How does a nanobody grip a surface that mixes oily side chains with charges and exposed backbone? Covering the oily parts can be rewarding, but any polar group buried along the way gives up its water and needs a new partner. The site considered here, on large ribosomal subunit protein uL23 from Onion yellows phytoplasma, poses that problem across helices, strands and loops.

The target sequence is MNKYYDLVKAPIITELTNKLIERQNKYTFKVAKTANKVEIKKALESIFQVKVLSVNTRNVLPQFKRKGKFEGYTSGYKKAICKVAPGQKIEILANE

The starting nanobody (VHH) is EVQLVESGGGLVQAGGSLRLSCVASGIDFLSIGLAWYRQPPGNERDWVATIYRGIKAYADSVKGRFTVSRDNAKNTLYLQMNSLEPEDTATYYCWDNLRKIWGQGTLVTVSS

Residues are numbered sequentially along each chain, without an antibody numbering scheme. Each effect described here comes from assessing the interface of a computed structure, so neither structures nor outcomes are measured. Every replacement is made in the binder, and each variant is compared with the current lead, the best design up to that point.

What happens when Thr50Leu and Tyr58Lys are made together in CDR2? Predicted affinity falls. In the starting design, Thr50 rests against the target's Ile47 and hydrogen bonds to its backbone, while Tyr58 lies against the target's Glu91. Leucine cannot make that hydrogen bond, and lysine offers a complementary charge but no flat ring. The variant has no reliable modelled pose, so either change could be responsible. The starting design remains the current lead.

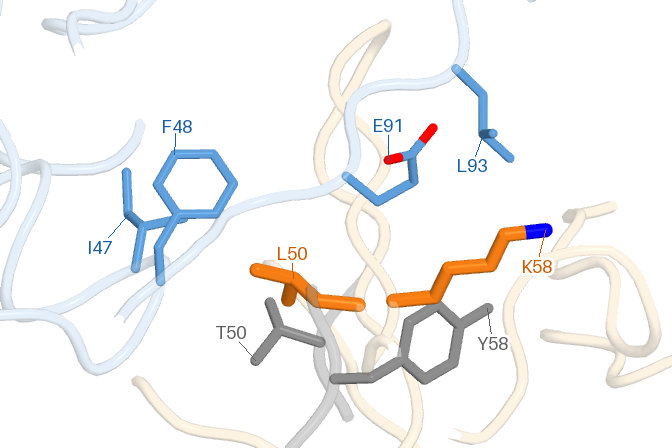
Thr50Leu and Tyr58Lys are shown with target Ile47, Phe48, Glu91 and Leu93, with old side chains in gray, new ones in orange and target residues in blue. Throughout, dashed lines are the polar contacts of just the one model drawn; only those that persist from model to model count as bonds in the text.

How does the binder respond to Leu34Arg in CDR1 with Tyr52Ile and Arg53Pro in CDR2? The predicted effect is negative. Leu34 only grazes the target, but Tyr52 contacts target Tyr5, Val8, Ile47 and Phe48, and Arg53 forms a salt bridge with target Asp6. Both also hydrogen bond to the target's backbone. Isoleucine and proline give up those polar side chains, a plausible cost, though the variant's pose is too uncertain to confirm it.

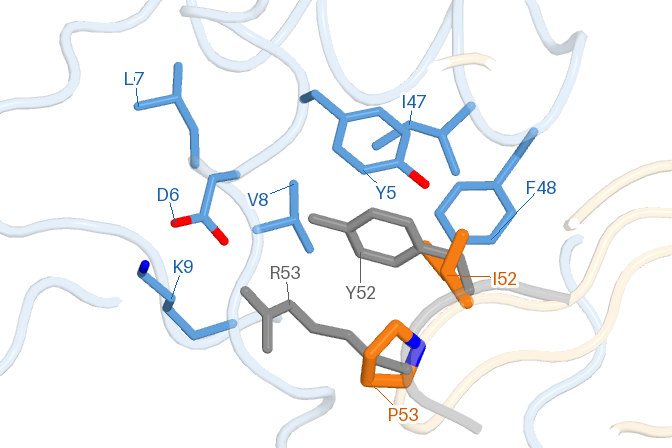
Tyr52Ile and Arg53Pro are laid onto the earlier design's pose beside target Tyr5, Asp6, Val8, Ile47 and Phe48.

What comes of Gly33Ser in CDR1 with Gly54Asn and Ala59Val in CDR2? The combination is favored by the calculation. Ser33 keeps glycine's backbone hydrogen bond to target Tyr5, adds packing on Tyr5 and Ile47, and bonds to the Ile47 backbone. Asn54 hydrogen bonds to the backbone of target Leu93, which glycine merely brushed, while Val59 only skims target Gly87.

The pose also shifts: the binder's Thr50 trades the backbone of target Ile47 for that of Phe48, and framework Trp47 gains contact with target Val50 and Gln88. No single replacement can take the credit, and all three enter the current lead.

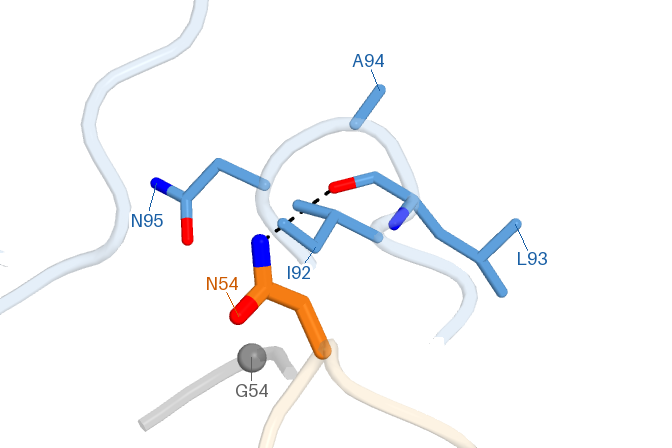
Gly54Asn is shown with target Ile92, Leu93, Ala94 and Asn95.

What about Asn54Pro in CDR2 with Leu98Ala in CDR3? They bring a large predicted loss and are dropped. Asn54 hydrogen bonds to the backbone of target Leu93, whereas Leu98 has only marginal contact with the target's N-terminal residues. Proline lacks both a backbone NH and a polar side chain, and it restricts the loop's shape. That makes it the likelier cause, but the variant yields no dependable pose and the alanine is not tested separately.

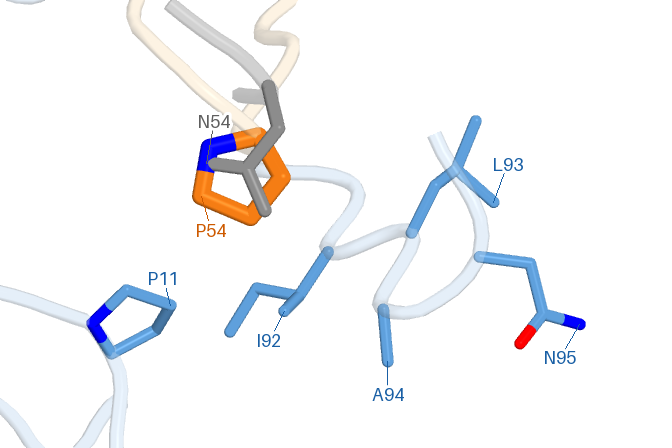
Asn54Pro is shown with target Pro11, Ile92, Leu93, Ala94 and Asn95.

What does Tyr52Trp do in CDR2? It is predicted to boost binding strongly. In the current lead, Tyr52 sits against target Tyr5, Ile47 and Phe48; tryptophan keeps these and reaches Val8 too. Its broader double ring probably covers this hydrophobic patch more completely. Next door, the binder's Arg53 gains hydrogen bonds to the backbone of target Tyr5 and Val8, although Asn54 loses its bonds to target Leu93. Trp52 is carried forward.

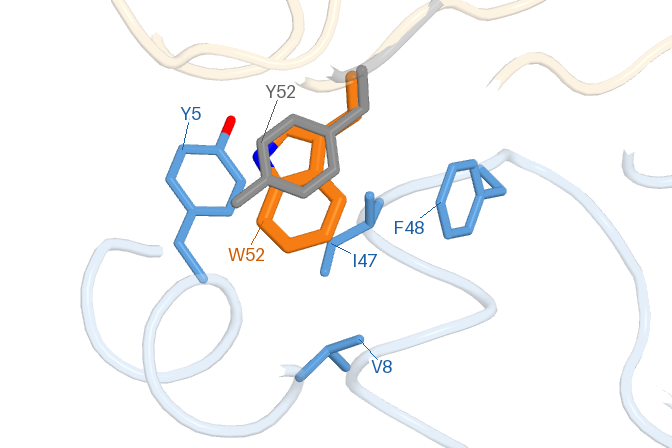
Tyr52Trp is shown with target Tyr5, Val8, Ile47 and Phe48.

How does Asn97Val in CDR3 fare? Predicted affinity is essentially unchanged. Asparagine hydrogen bonds to the backbone of target Ser46, whereas valine leans on target Gln49. That glutamine also swaps hydrogen-bond partners, from the binder's Thr50 to its Tyr37 and Trp95. The gains and losses appear to cancel, and the current lead keeps Asn97.

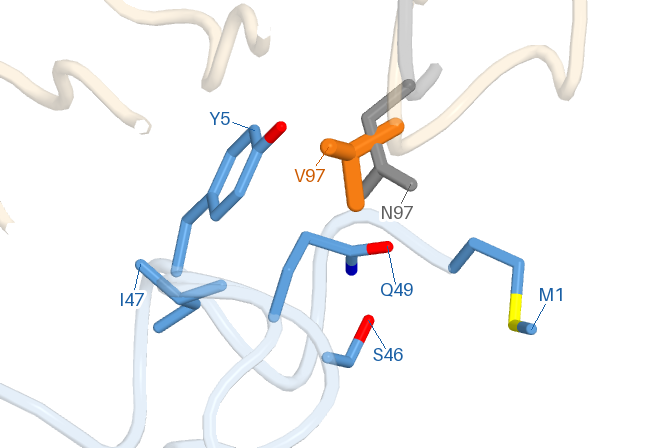
Asn97Val is shown with target Ser46, Ile47 and Gln49.

What is the effect of Trp52Phe in CDR2? Predicted affinity falls sharply. Phenylalanine still touches target Tyr5, Ile47 and Phe48 but does not reach Val8, and a salt bridge between the binder's Asp60 and target Lys89 disappears. Since tyrosine also scores behind tryptophan here, the patch seems to reward the size of the ring as well as its aromatic character. Trp52 stays.

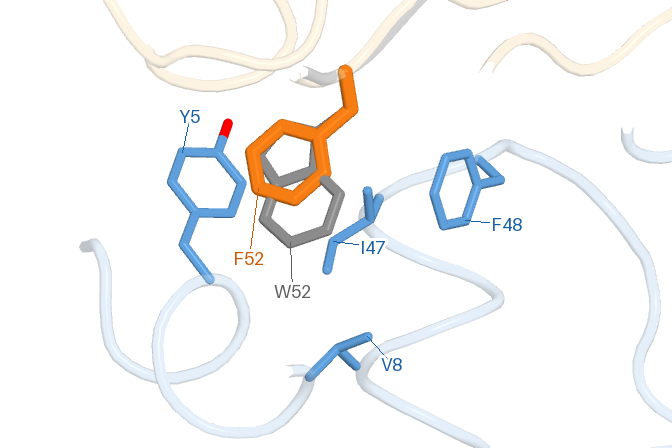
Trp52Phe is shown with target Tyr5, Val8, Ile47 and Phe48.

What follows from Tyr58Leu in CDR2 with Leu98Phe in CDR3? The pair is strongly disfavored by the calculation. Tyr58 pairs its backbone with target Lys89 and lays its ring on Glu91, while Leu98 touches target Met1. A branched leucine may cover the strand less well than a ring, or phenylalanine may crowd the target's N-terminus. With no trustworthy pose, these possibilities cannot be separated, and neither replacement is kept.

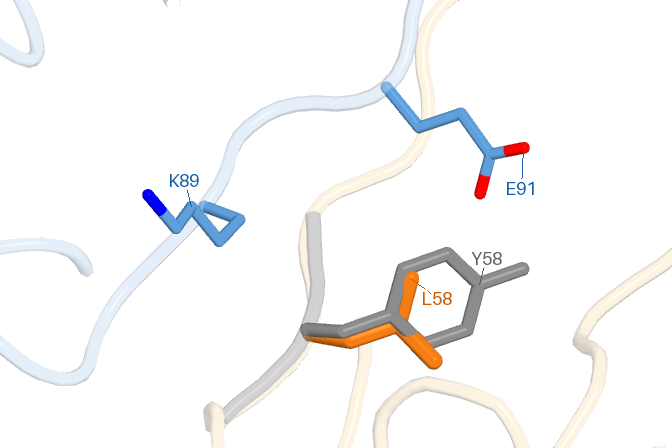
Tyr58Leu is shown with target Lys89 and Glu91.

How do Ser31Gly in CDR1 and Tyr58Asn and Val59Ala in CDR2 work out together? They are predicted to diminish binding. Positions 31 and 59 hardly touch the target before or after. Asn58 preserves the backbone bond to target Lys89 but loses the packing on Glu91, and salt bridges from the binder's Asp60 and Lys63 to those two residues vanish. Despite new contacts around target Ile92 and Leu93, the missing ring may be costly. The current lead stands.

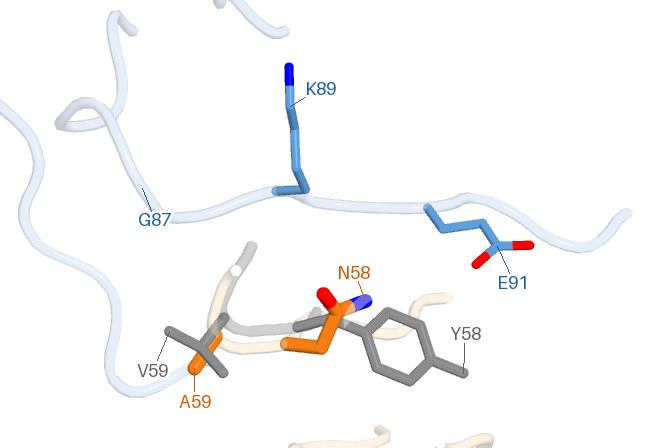
Tyr58Asn and Val59Ala are shown with target Gly87, Lys89 and Glu91.

What does the calculation make of Trp52Leu in CDR2? The predicted effect is strongly negative. Tryptophan spans target Tyr5, Val8, Ile47 and Phe48, while the leucine variant cannot be placed with confidence. Leucine is hydrophobic but smaller and not flat, so oiliness alone appears insufficient for this patch. The current lead retains tryptophan.

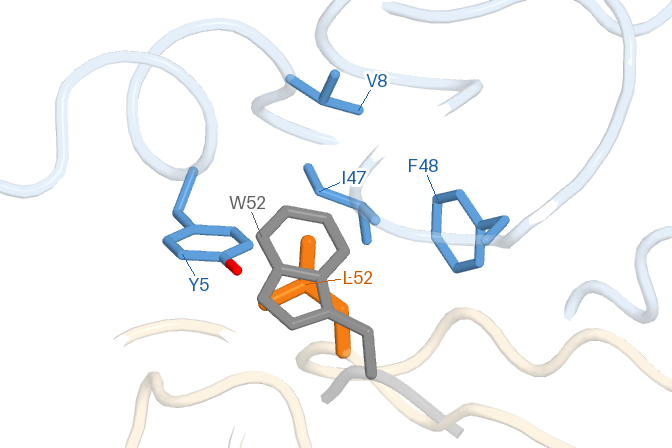
Trp52Leu is shown with target Tyr5, Val8, Ile47 and Phe48.

What happens with Lys56Phe in CDR2 and Leu98Glu in CDR3? Predicted affinity rises. Position 56 keeps its backbone hydrogen bond with target Glu91, and phenylalanine adds packing on Leu93, a natural partner for a nonpolar side chain. Glu98 touches target Met1 just as leucine did. The binder's Asn54 regains a backbone bond with target Leu93 and its Ile55 meets target Ile92, while Asp60 loses its salt bridge. The contacts point toward position 56 without proving it, and both replacements join the current lead.

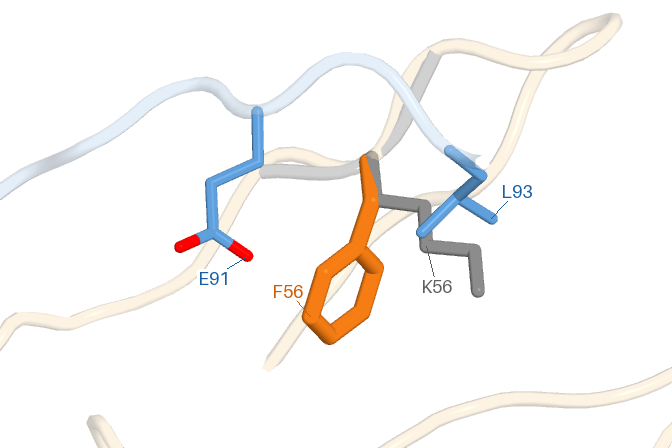
Lys56Phe is shown with target Glu91 and Leu93.

How is Arg53Asp in CDR2 received? The result is a large predicted loss. Arg53 hydrogen bonds to the backbone of target Tyr5, Val8 and Lys9. Arginine has the length and the donor groups to serve several carbonyl oxygens at once, whereas aspartate is short, negative and unable to donate to them. That mismatch probably explains the loss, though no convincing pose emerges. Arg53 is retained.

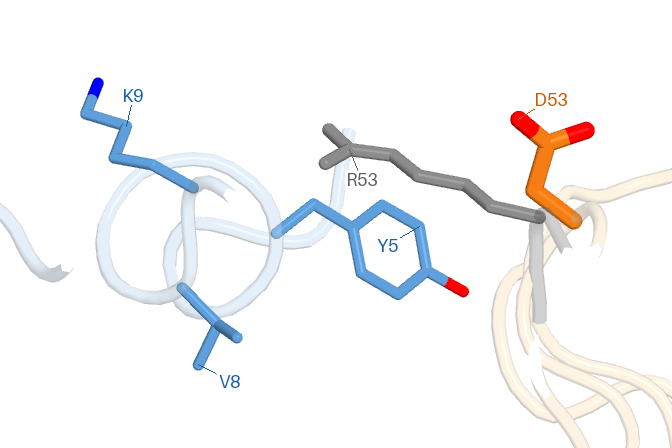
Arg53Asp is laid onto the earlier design's pose beside target Tyr5, Val8 and Lys9.

What does Phe56Leu in CDR2 bring? It gives a predicted gain. Leucine makes the same backbone bond with target Glu91 and also rests on Leu93, which now contacts the binder's Ile51 as well. The smaller side chain may let the two binder residues gather around Leu93 more snugly, so an aromatic ring seems unnecessary here. Leu56 becomes part of the current lead.

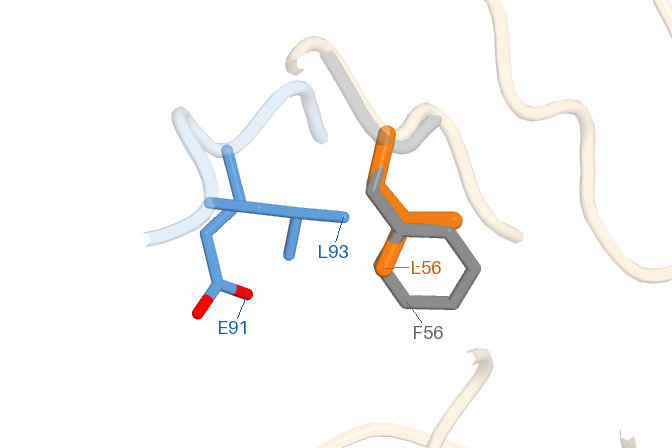
Phe56Leu is shown with target Glu91 and Leu93.

What results from Arg53Phe, Ile55Lys and Leu56Gly, all in CDR2? Predicted affinity drops steeply, and the variant is set aside. Phenylalanine cannot reproduce arginine's bonds to the target backbone. Lysine puts a charge where Ile55 nestles among target Pro11, Phe48 and Ile92, and glycine removes the side chain that covers target Leu93. Any of these could do harm, and the lack of a credible pose leaves their shares unknown.

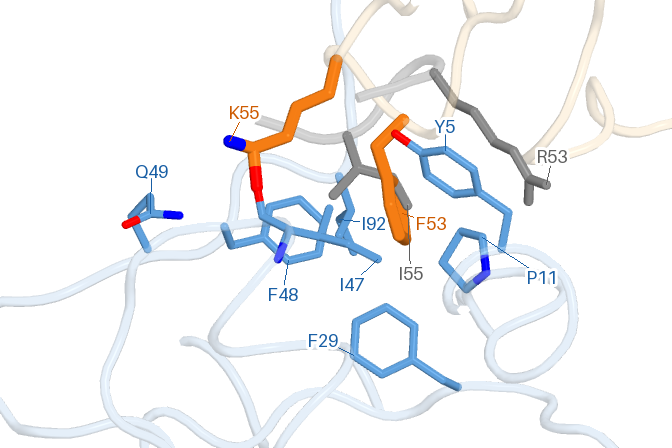
Arg53Phe and Ile55Lys are shown with target Tyr5, Pro11, Phe29, Phe48 and Ile92.

How does Tyr58Phe in CDR2 compare? The predicted effect is neutral. Phenylalanine keeps the backbone bond to target Lys89 and the packing on Lys89 and Glu91, giving up only tyrosine's hydrogen bond to Glu91. The hydroxyl therefore seems to add little, perhaps because water can satisfy the glutamate about as well. The current lead keeps Tyr58.

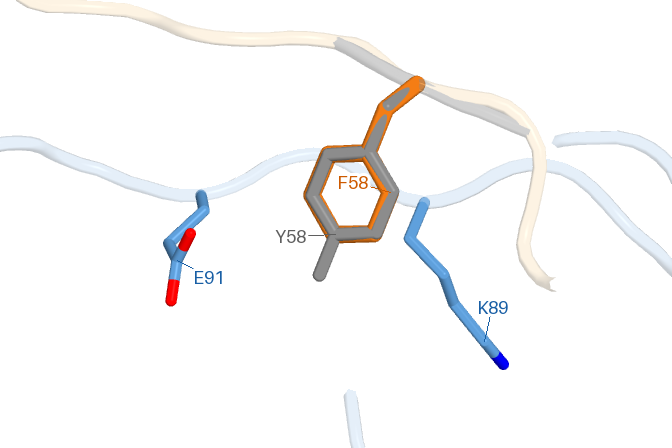
Tyr58Phe is shown with target Lys89 and Glu91.

What do Ile51Asn, Arg53Asn and Tyr58Trp do together in CDR2? The calculation disfavors them. Asn51 scarcely reaches target Leu93, which isoleucine packed against, and Asn53 makes no lasting contact in place of arginine's backbone bonds. Trp58 preserves the packing on target Lys89 and Glu91 and the backbone pairing, though not the hydrogen bond to Glu91. The two asparagines look the likelier causes, and none of the three is adopted.

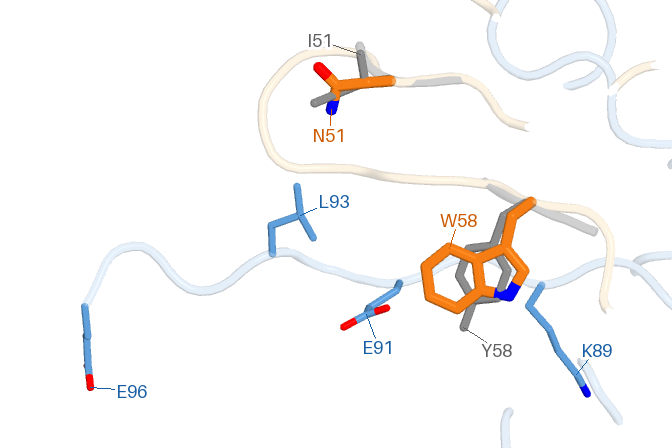
Tyr58Trp and Ile51Asn are shown with target Lys89, Glu91, Leu93 and Glu96.

What is the outcome of Asn97Ile and Glu98Asp in CDR3? They are predicted to diminish binding greatly, leaving the current lead in place. Asn97 bonds to the backbone of target Ser46, and Glu98 only brushes target Met1, Asn2 and Tyr5. Isoleucine forfeits that bond, but so did valine without a predicted penalty. The variant has no settled pose, and the contacts do not explain so large a loss.

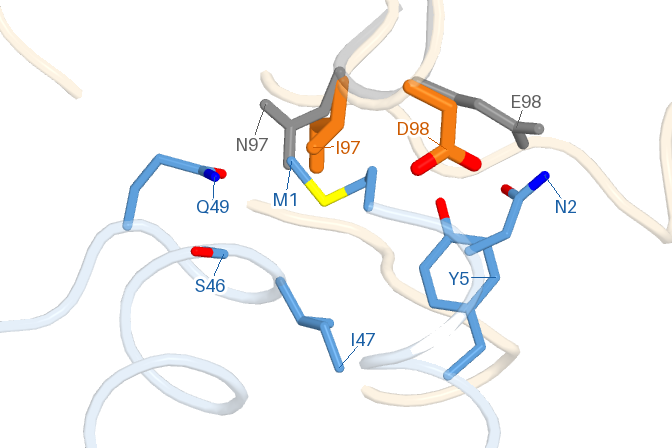
Asn97Ile and Glu98Asp are laid onto the earlier design's pose beside target Met1, Asn2, Tyr5, Ser46 and Gln49.

How does Ala57Asp in CDR2 turn out? It is heavily disfavored by the calculation and is not kept. Alanine's methyl group sits against target Phe48, and the aspartate variant finds no reliable pose. A larger, charged group probably both crowds this nonpolar spot and loses its water without finding a partner.

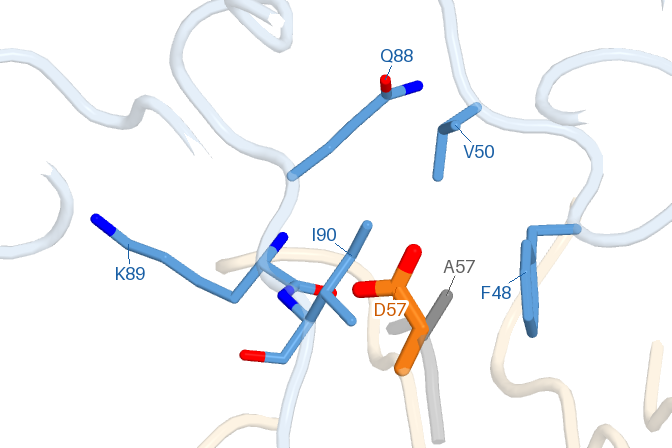
Ala57Asp is laid onto the earlier design's pose beside target Phe48, Val50, Gln88, Lys89 and Ile90.

Which design comes out best overall? It is the one reached with Phe56Leu, which differs from the start by Gly33Ser, Tyr52Trp, Gly54Asn, Lys56Leu, Ala59Val and Leu98Glu. Its predicted binding is far better than the starting design's, and its interface is modelled with confidence.

Its sequence is EVQLVESGGGLVQAGGSLRLSCVASGIDFLSISLAWYRQPPGNERDWVATIWRNILAYVDSVKGRFTVSRDNAKNTLYLQMNSLEPEDTATYYCWDNERKIWGQGTLVTVSS

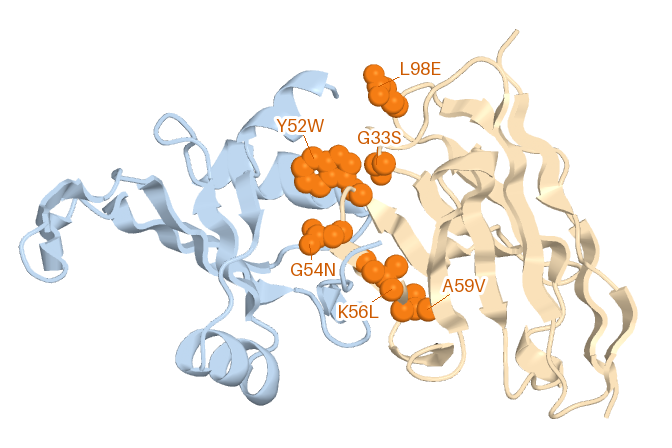
The whole final complex is shown with the target in pale blue, the binder in pale orange and side chains that differ from the start as orange spheres.

What does this target want from a binder? The predictions favor an interface carried mainly by CDR2. The clearest preferences are tryptophan at 52, spread over target Tyr5, Val8, Ile47 and Phe48, and arginine at 53, donating hydrogen bonds to the nearby target backbone. Binder positions 54, 56, 58 and 60 make backbone bonds along the target from Leu93 to Gly87. Along that stretch, the calculation prefers leucine to phenylalanine at 56, accepts tyrosine or phenylalanine at 58, and favors small, nonpolar alanine over aspartate at 57.

Nonpolar Ile51 and Ile55, and the hydrogen-bonding Ser33, Thr50 and Asn54, also suit their modelled surroundings, although none is tested alone. The predictions argue against a smaller side chain at 52 and an acidic one at 53 or 57. More tentatively, they discourage proline at 53 or 54, a charge at 55 and removal of the ring at 58.